# Variants of a minibinder against Haemophilus influenzae FabZ

The target was 3-hydroxyacyl-[acyl-carrier-protein] dehydratase FabZ from Haemophilus influenzae.

Target sequence: MSEQQPKVIESKEIMTLLPHRYPFLLVDRVLDFKEGEWLKAIKNISVNEPCFTGHFPGEPILPGVLILEALAQAMGILAFKTHELKGGELFYFAGIDEARFKRPVLPGDQMELNVQVIKKRRGITAFTGVATVNGEIACEAKLMCARR

Starting binder sequence: SGFSYFFAFTLLFVIKVFIKELGGMKDKYLKLADKLPEKVAKLSLEEISEIARRFFEIVVFASKSNSKEIRKEARKKLREFLKWVEKKVQ

Predicted starting complex, target first:
Amino acid sequence: MSEQQPKVIESKEIMTLLPHRYPFLLVDRVLDFKEGEWLKAIKNISVNEPCFTGHFPGEPILPGVLILEALAQAMGILAFKTHELKGGELFYFAGIDEARFKRPVLPGDQMELNVQVIKKRRGITAFTGVATVNGEIACEAKLMCARR
Amino acid sequence: SGFSYFFAFTLLFVIKVFIKELGGMKDKYLKLADKLPEKVAKLSLEEISEIARRFFEIVVFASKSNSKEIRKEARKKLREFLKWVEKKVQ
């Protein structure tokens, strides 16, 4: 059995898969994925993140809603790679449930975004999403997307 | 295109989550956030990005502290923002 090389997606290709742009594009690189199953990606959090502009009197913390958005973007990349959507098809985000935030995400952190398919039913797909920093869970949630 | 729909739907969903987390907002703003994604998806990607940037600024403002003053001002900013988005898509 041959060793499979990681399926890396760099930022330039990510920008062809997602329409999000600065300052709302929250996936820097896909490290690996398996179509229909899972995707692992990263977002590096610097002192110069746009969310920290003008708000450094104390320790800056990445807002939780942006962690959820990053997970949704990672899910979107997996869904687009899995289904290879064609023009005219509608693919949209259906929701997030059971979001839990377990530690802050700070400047200097690399946020690892792990999304995994848990259920598929006639155009609706459910995922677990877990954001970690140094192996510690920062956020976990269930995400859903739909196709029409 | 599917790009615009995905962007608009994730953006408005995150806005809806933020409305709930902030609290103290009238129910009509959640209902407005529910109907806006399809209209926002018809805007150009540049316009959707501008909406996202303005929302981002409110999130940043609200994260400065948990004080009543900051939360009250964040609610005001969010209400004004949602009305602005509604006008933009009409």
């Amino acid at each position: 059995m041959s060793e499979q090389q990681p399926k890396v997606i760099e930022s330039k290709e990510i920008m062809t898969l997602l329409p999000h742009r600065y300052p709302f594009l929250l996936v820097d690189r896909v490290l690996d994925f398996k179509e229909g199953e899972w995707l692992k990606a990263i977002k590096n959090i610097s002192v110069n993140e746009p969310c920290f502009t003008g708000h450094f009197p104390g320790e800056p913390i990445l807002p939780g809603v942006l962690i959820l958005e990053a997970l949704a973007q990672a899910m979107g990349i997996l869904a687009f790679k899995t289904h290879e959507l064609k023009g005219g098809e509608l693919f949209y985000f259906a929701g997030i449930d059971e979001a839990r935030f377990k530690r802050p995400v700070l400047p200097g952190d690399q946020m690892e975004l792990n999304v995994q398919v848990i259920k598929k039913r006639r155009g609706i797909t459910a995922f677990t999403g877990v954001a970690t920093v140094n192996g510690e869970i920062a956020c976990e949630a269930k995400l859903m997307c739909a196709r029409r | 295109s599917g790009f615009s729909y995905f962007f608009a739907f994730t953006l408005l969903f995150v806005i809806k989550v933020f409305i709930k987390e902030l609290g103290g907002m009238k129910d009509k703003y959640l209902k407005l956030a529910d109907k806006l994604p399809e209209k926002v998806a018809k805007l150009s990607l540049e316009e959707i990005s501008e909406i996202a940037r303005r929302f981002f600024e409110i999130v940043v403002f609200a994260s400065k502290s948990n004080s009543k003053e900051i939360r009250k001002e964040a609610r005001k900013k969010l209400r004004e923002f949602l009305k602005w988005v509604e006008k933009k898509v009409q």

All structures and effects on binding described here were predicted by computation, and none was measured.

## 1. Thr10→Phe

Introduced into the binder's first helix, Thr10→Phe was a predicted setback for binding. Thr10 had hydrogen-bonded to target His20 and rested against Phe93, whereas the variant could not be placed on the target with confidence. The site may lack room for an aromatic ring. The starting binder remained the parent sequence.

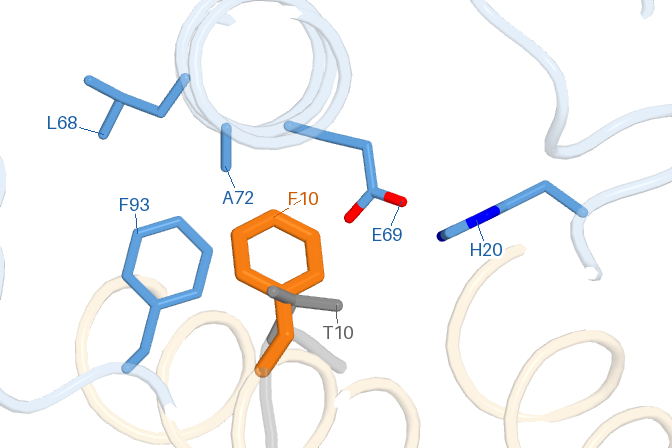
Thr10→Phe, with the old side chain in gray, the new one in orange and target His20, Leu68, Glu69, Ala72 and Phe93 in blue. The close-ups each come from a single predicted structure, whose polar contacts are dashed; only those that persist from model to model count as bonds in the text.

## 2. Phe7→Thr

With Phe7→Thr in helix 1, the binder was predicted to bind about as well as before. Threonine kept the ring's contacts with target His20 and Phe24 but not Pro19. Binder Phe6 also lost target Leu18 and Phe80, and binder Thr10 lost its hydrogen bond. The contacts did not explain why these losses cost so little, and the change was not kept.

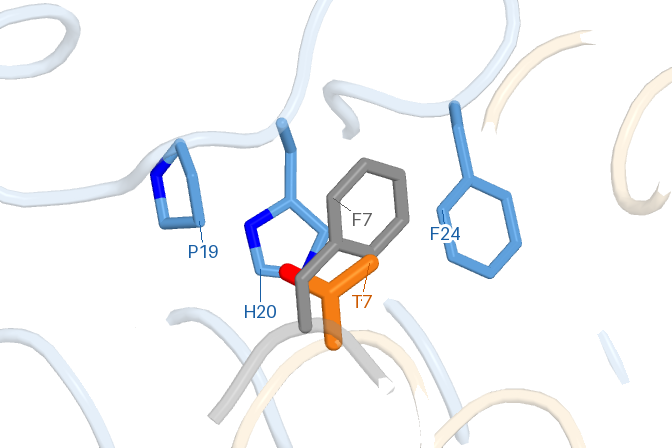
Phe7→Thr beside target Pro19, His20 and Phe24.

## 3. Phe13→Thr

After Phe13→Thr in helix 1, the target was expected to be held more tightly. Both side chains lay against target strand residues Phe93, Gly95 and Ile96. Binder Phe9 now reached target Phe93 and binder Val17 reached target Leu68, although the hydrogen bond from binder Thr10 to target His20 disappeared. The smaller residue may have let the helix settle against the strand. This design became the parent sequence.

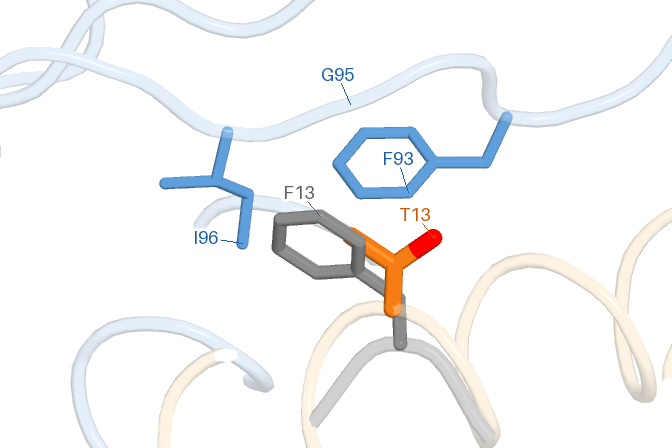
Phe13→Thr against target Phe93, Gly95 and Ile96.

## 4. Thr10→Ile

In terms of predicted binding, Thr10→Ile was neither a gain nor a loss. Isoleucine preserved the contact with target Phe93 and added one with Ala72. Like threonine, it branches at the β-carbon, so it may have fitted a space that phenylalanine did not. Thr10 was retained.

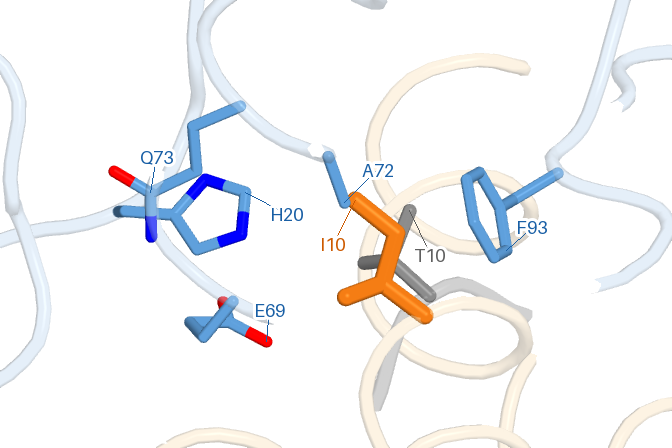
Thr10→Ile among target His20, Glu69, Ala72, Gln73 and Phe93.

## 5. Val17→Ala

Val17→Ala, in helix 1, left the parent sequence as the better predicted binder. Valine had touched Leu68 on a target helix, while alanine made no lasting contact. A lone methyl group was probably too short to reach this hydrophobic surface, and Val17 stayed.

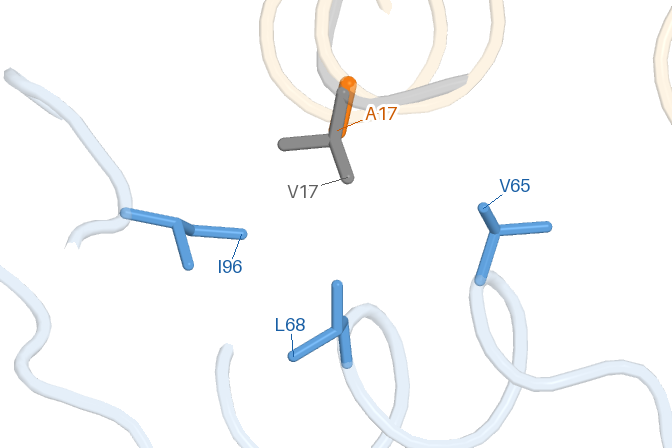
Val17→Ala near target Val65, Leu68 and Ile96.

## 6. Arg53→Trp

Placed in the binder's third helix, Arg53→Trp was a setback for computed binding. Arginine had only grazed target loop residue Pro23, and tryptophan packed against it more fully. Aromatic rings often pair well with proline, so this contact did not account for the loss. The change was dropped.

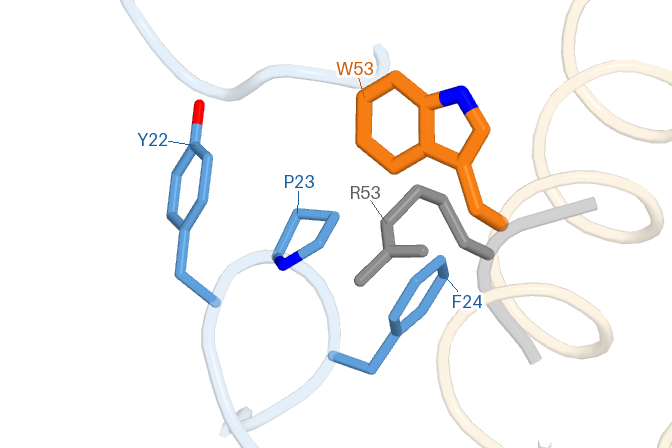
Arg53→Trp beside target Tyr22, Pro23 and Phe24.

## 7. Gly2→Ser

Gly2→Ser, at the start of helix 1, was predicted to make the design bind better. Glycine had scarcely reached target Phe91, whereas serine formed a hydrogen bond to the backbone of target Glu89. A short hydroxyl side chain plausibly tethered the helix end, and replacing glycine may also have reduced its flexibility. Ser2 joined Thr13 in the parent sequence.

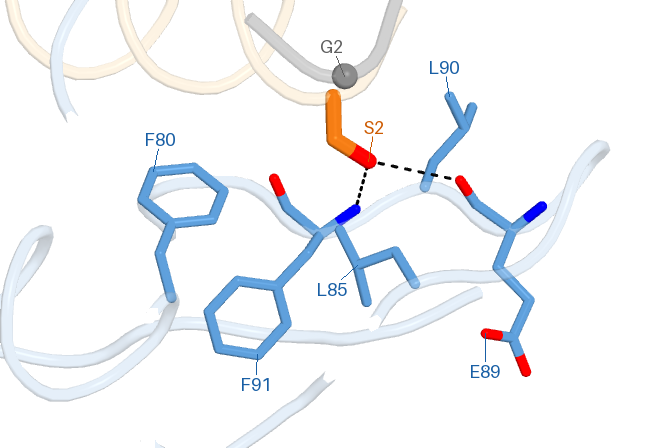
Gly2→Ser near target Phe80, Leu85, Glu89, Leu90 and Phe91.

## 8. Thr13→Phe

With the reversal Thr13→Phe, the target was expected to be held far more weakly. The ring met the same target residues as threonine (Phe93, Gly95 and Ile96), but in helix 3, binder Phe56 lost target Phe24 and binder Ser63 lost its hydrogen bond to target His55. Together with design 3, this suggested that bulk here disturbed the seating of the wider interface. Thr13 was kept.

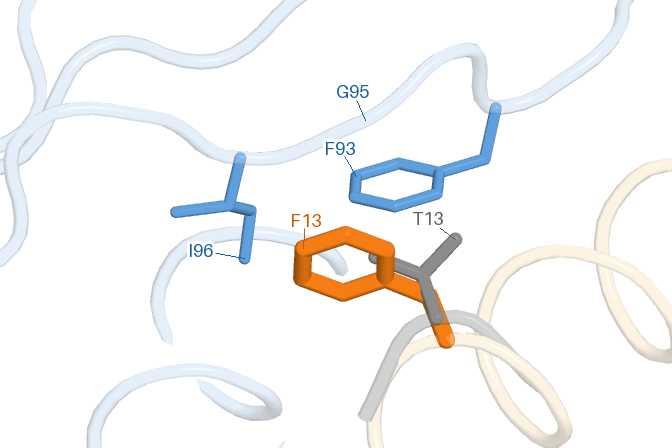
Thr13→Phe against target Phe93, Gly95 and Ile96.

## 9. Ser2→Met

For modelled binding, Ser2→Met was a step backward from the parent sequence. Methionine exchanged the hydrogen bond to the target Glu89 backbone for contact with Leu85. Binder Phe6 gained target Leu18 but lost Phe93, and the bond from binder Ser63 to target His55 was also lost. The new nonpolar contacts apparently did not compensate, and Ser2 stayed.

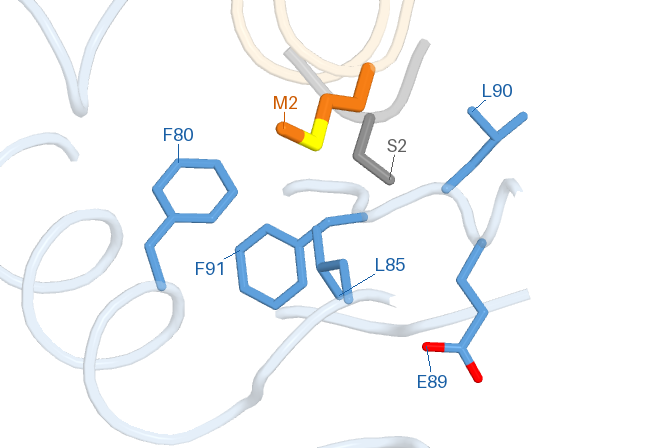
Ser2→Met near target Phe80, Leu85, Glu89, Leu90 and Phe91.

## 10. Val17→Phe

The design carrying Val17→Phe roughly matched the parent sequence in predicted binding. Valine had contacted only target Leu68, while phenylalanine also reached Val65, Ala99 and Phe101. Given the alanine result, reaching Leu68 seemed to matter, whereas covering more surface brought no evident benefit. The change was not adopted.

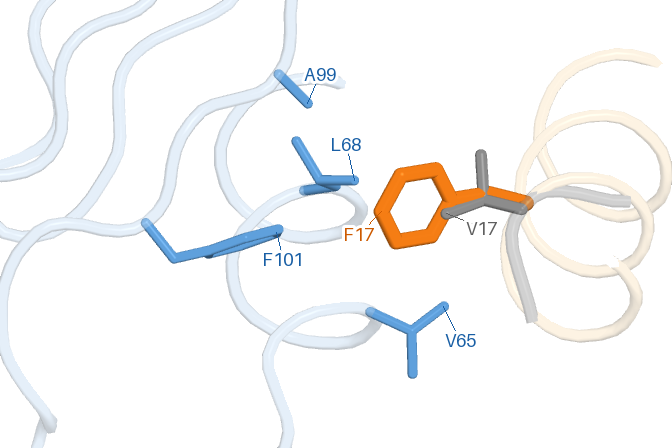
Val17→Phe among target Val65, Leu68, Ala99 and Phe101.

## 11. Phe3→Gln

Introduced into helix 1, Phe3→Gln was a large improvement in predicted binding. Phenylalanine had lain against target Leu17 and Pro19. Glutamine kept the Pro19 contact and hydrogen-bonded to the backbone of target Thr16 and Leu17, while binder Ser2 gained packing against target Phe91.

Target Thr16 and Leu17 sat where a helix gave way to a loop. Backbone carbonyls at such helix ends often lack partners, which probably suited the glutamine amide. Gln3 was carried forward with Ser2 and Thr13.

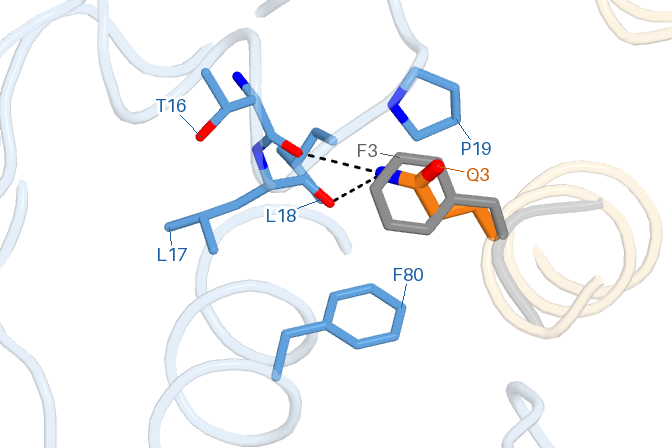
Phe3→Gln beside target Thr16, Leu17, Leu18, Pro19 and Phe80.

## 12. Gln3→Ile

Gln3→Ile was computed to make the design bind much worse. Isoleucine still touched target Pro19, but its hydrocarbon side chain could not bond to the backbone of Thr16 or Leu17. The backbone of binder Val60 also lost its hydrogen bond to target His55. Both nonpolar residues examined here fell well short of glutamine, which supported a role for the amide. Gln3 was retained.

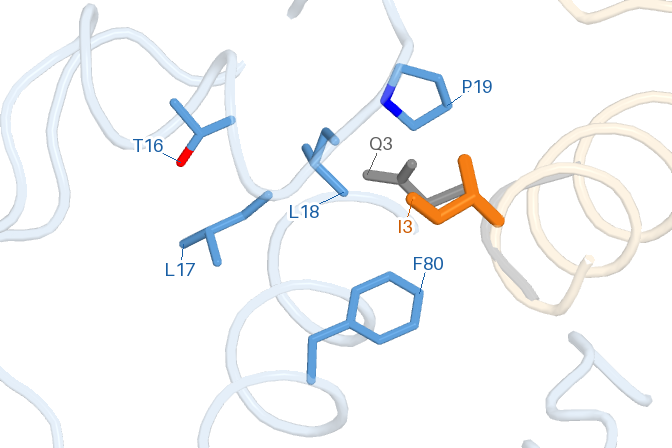
Gln3→Ile beside target Thr16, Leu17, Leu18, Pro19 and Phe80.

## 13. Phe6→Asp

With Phe6→Asp in helix 1, a far weaker hold on the target was predicted. Phe6 had filled a largely hydrophobic pocket formed by target His20, Met75, Gly76, Phe80, Phe91 and Phe93. No reliable binding arrangement emerged for the variant. Aspartate would probably leave much of the pocket empty while burying a charge, and the change was discarded.

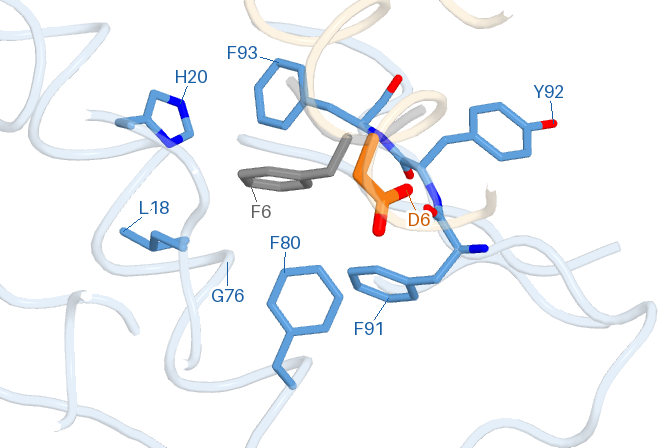
Phe6→Asp, with the variant laid onto the earlier design's pose, among target Leu18, His20, Gly76, Phe80, Phe91 and Phe93.

## 14. Ser2→Tyr

In terms of predicted binding, Ser2→Tyr fell behind the parent sequence. Serine, which by this stage touched target Phe91 and bonded to its backbone, gave way to a ring lying against target Phe80 and Leu85. A hydrogen bond to target His55 shifted from the backbone of binder Val60 to that of Ser63. As with methionine, added packing seemed a poor exchange for a short polar link, and Ser2 was kept.

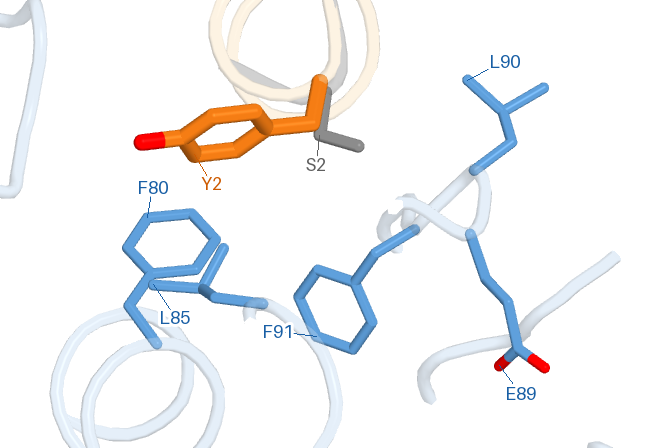
Ser2→Tyr near target Phe80, Leu85, Glu89, Leu90 and Phe91.

## 15. Phe7→Leu

After Phe7→Leu, the parent sequence remained the better predicted binder and was retained. Leucine preserved the contacts with target Pro19 and His20 but lost Phe24. Hydrophobic character alone thus appeared insufficient against this loop.

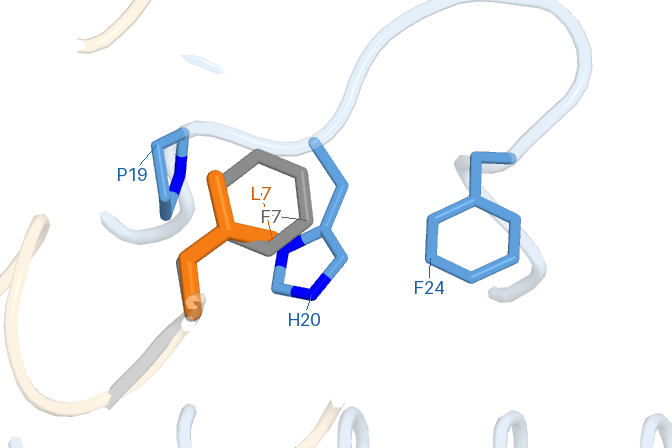
Phe7→Leu beside target Pro19, His20 and Phe24.

## 16. Phe9→Val

Made in helix 1, Phe9→Val was a setback for modelled binding. Phenylalanine had spanned target strand residues Tyr92 and Phe93, while valine reached only Phe93. Binder Ser2 also lost its hydrogen bond and packing with target Phe91, and binder Tyr5 lost target Leu90. The ring may have steadied the start of the helix along this strand, and Phe9 stayed.

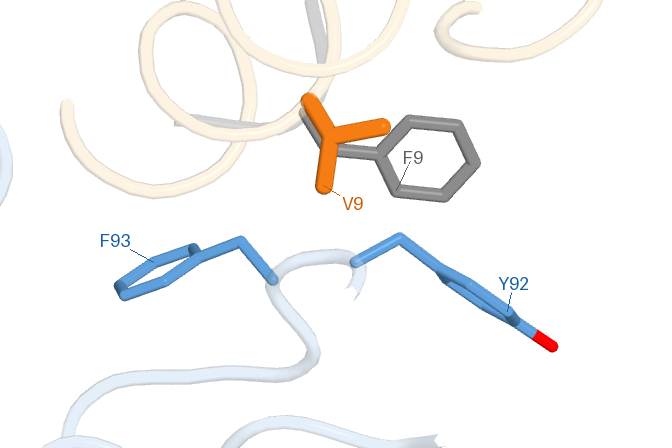
Phe9→Val against target Tyr92 and Phe93.

## 17. Phe7→Val

Phe7→Val was predicted to make the design bind far worse. Like leucine, valine kept target Pro19 and His20 but lost Phe24, and binder Ser2 additionally lost packing against target Phe91. Size alone was an unlikely cause, since the similarly sized threonine had been tolerated in design 2. That variant had kept the Phe24 contact, which may explain the difference, although its parent sequence also differed. Phe7 was retained.

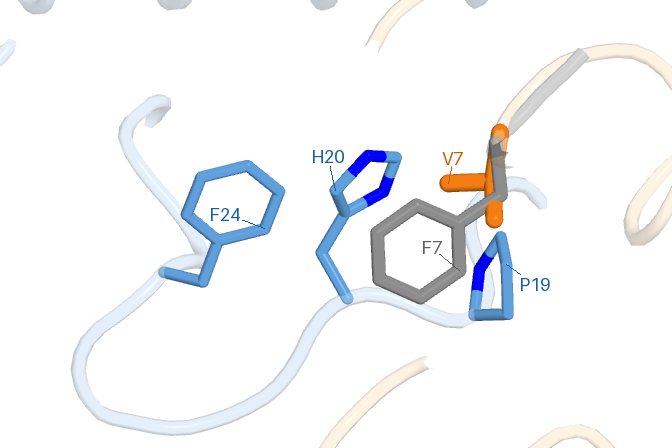
Phe7→Val beside target Pro19, His20 and Phe24.

## 18. Lys64→Leu

With Lys64→Leu in helix 3, the target was expected to be held about equally tightly. Lysine had rested against target His55. Leucine touched both Gly54 and His55 and made a backbone hydrogen bond to the latter. These additions on the target loop brought no clear advantage, for reasons the contacts did not reveal, and Lys64 was kept.

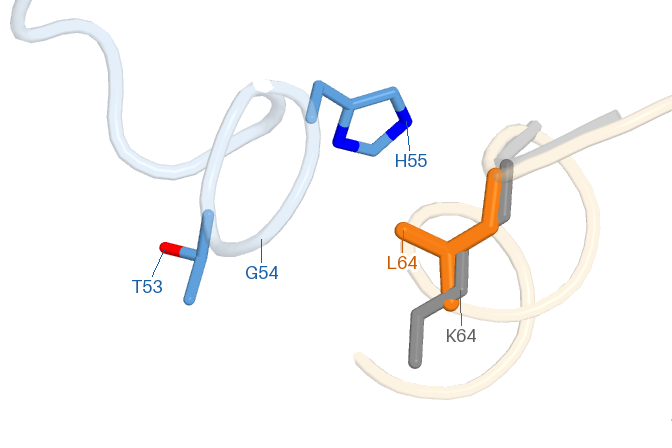
Lys64→Leu near target Thr53, Gly54 and His55.

## 19. Ser49→Asn

For predicted binding, Ser49→Asn in helix 3 was an improvement over the parent sequence. Serine had made no persistent contact. Asparagine hydrogen-bonded to the backbone of target Pro19 and Arg21 and packed against His20 and Arg21, while binder Val59 gained target Leu66. The longer amide side chain probably bridged a gap that serine could not, and the change was adopted.

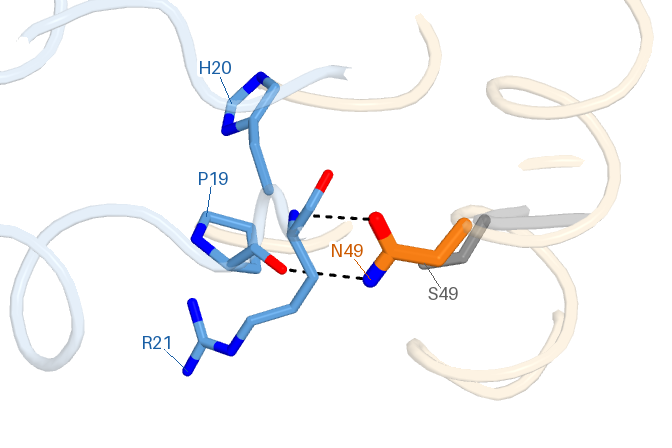
Ser49→Asn beside target Pro19, His20 and Arg21.

## Final design and target preferences

The best design combined Gly2→Ser, Phe3→Gln, Phe13→Thr and Ser49→Asn. It was predicted to bind far better than the starting binder, and its interface was modelled with confidence.

Final binder sequence: SSQSYFFAFTLLTVIKVFIKELGGMKDKYLKLADKLPEKVAKLSLEEINEIARRFFEIVVFASKSNSKEIRKEARKKLREFLKWVEKKVQ

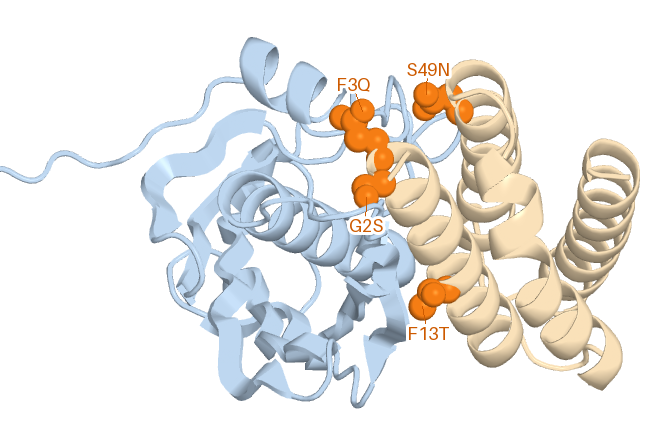
The final complex, with the target in pale blue, the binder in pale orange and side chains that differ from the start as orange spheres.

The predictions favored a hydrophobic interface built from binder helices 1 and 3. In helix 1, they supported phenylalanine at position 6 for the pocket around target Phe80, at 7 for the loop bearing target Phe24, and at 9 for target Tyr92 and Phe93. In helix 3, binder Phe56, Val59 and Val60 supplied further packing, although they were never varied.

Around this core, the predictions favored polar side chains able to reach the target backbone: serine at binder position 2, glutamine at 3 and asparagine at 49. Compact threonine suited position 13, position 10 accepted threonine or isoleucine, and position 17 accepted valine or phenylalanine.

They disfavored large residues at binder positions 2, 10 and 13, nonpolar residues at 3, aspartate at 6, leucine or valine at 7, valine at 9, alanine at 17 and tryptophan at 53. Extra packing alone was an unreliable guide, whereas three of the four changes that improved predicted binding added hydrogen bonds to the target backbone.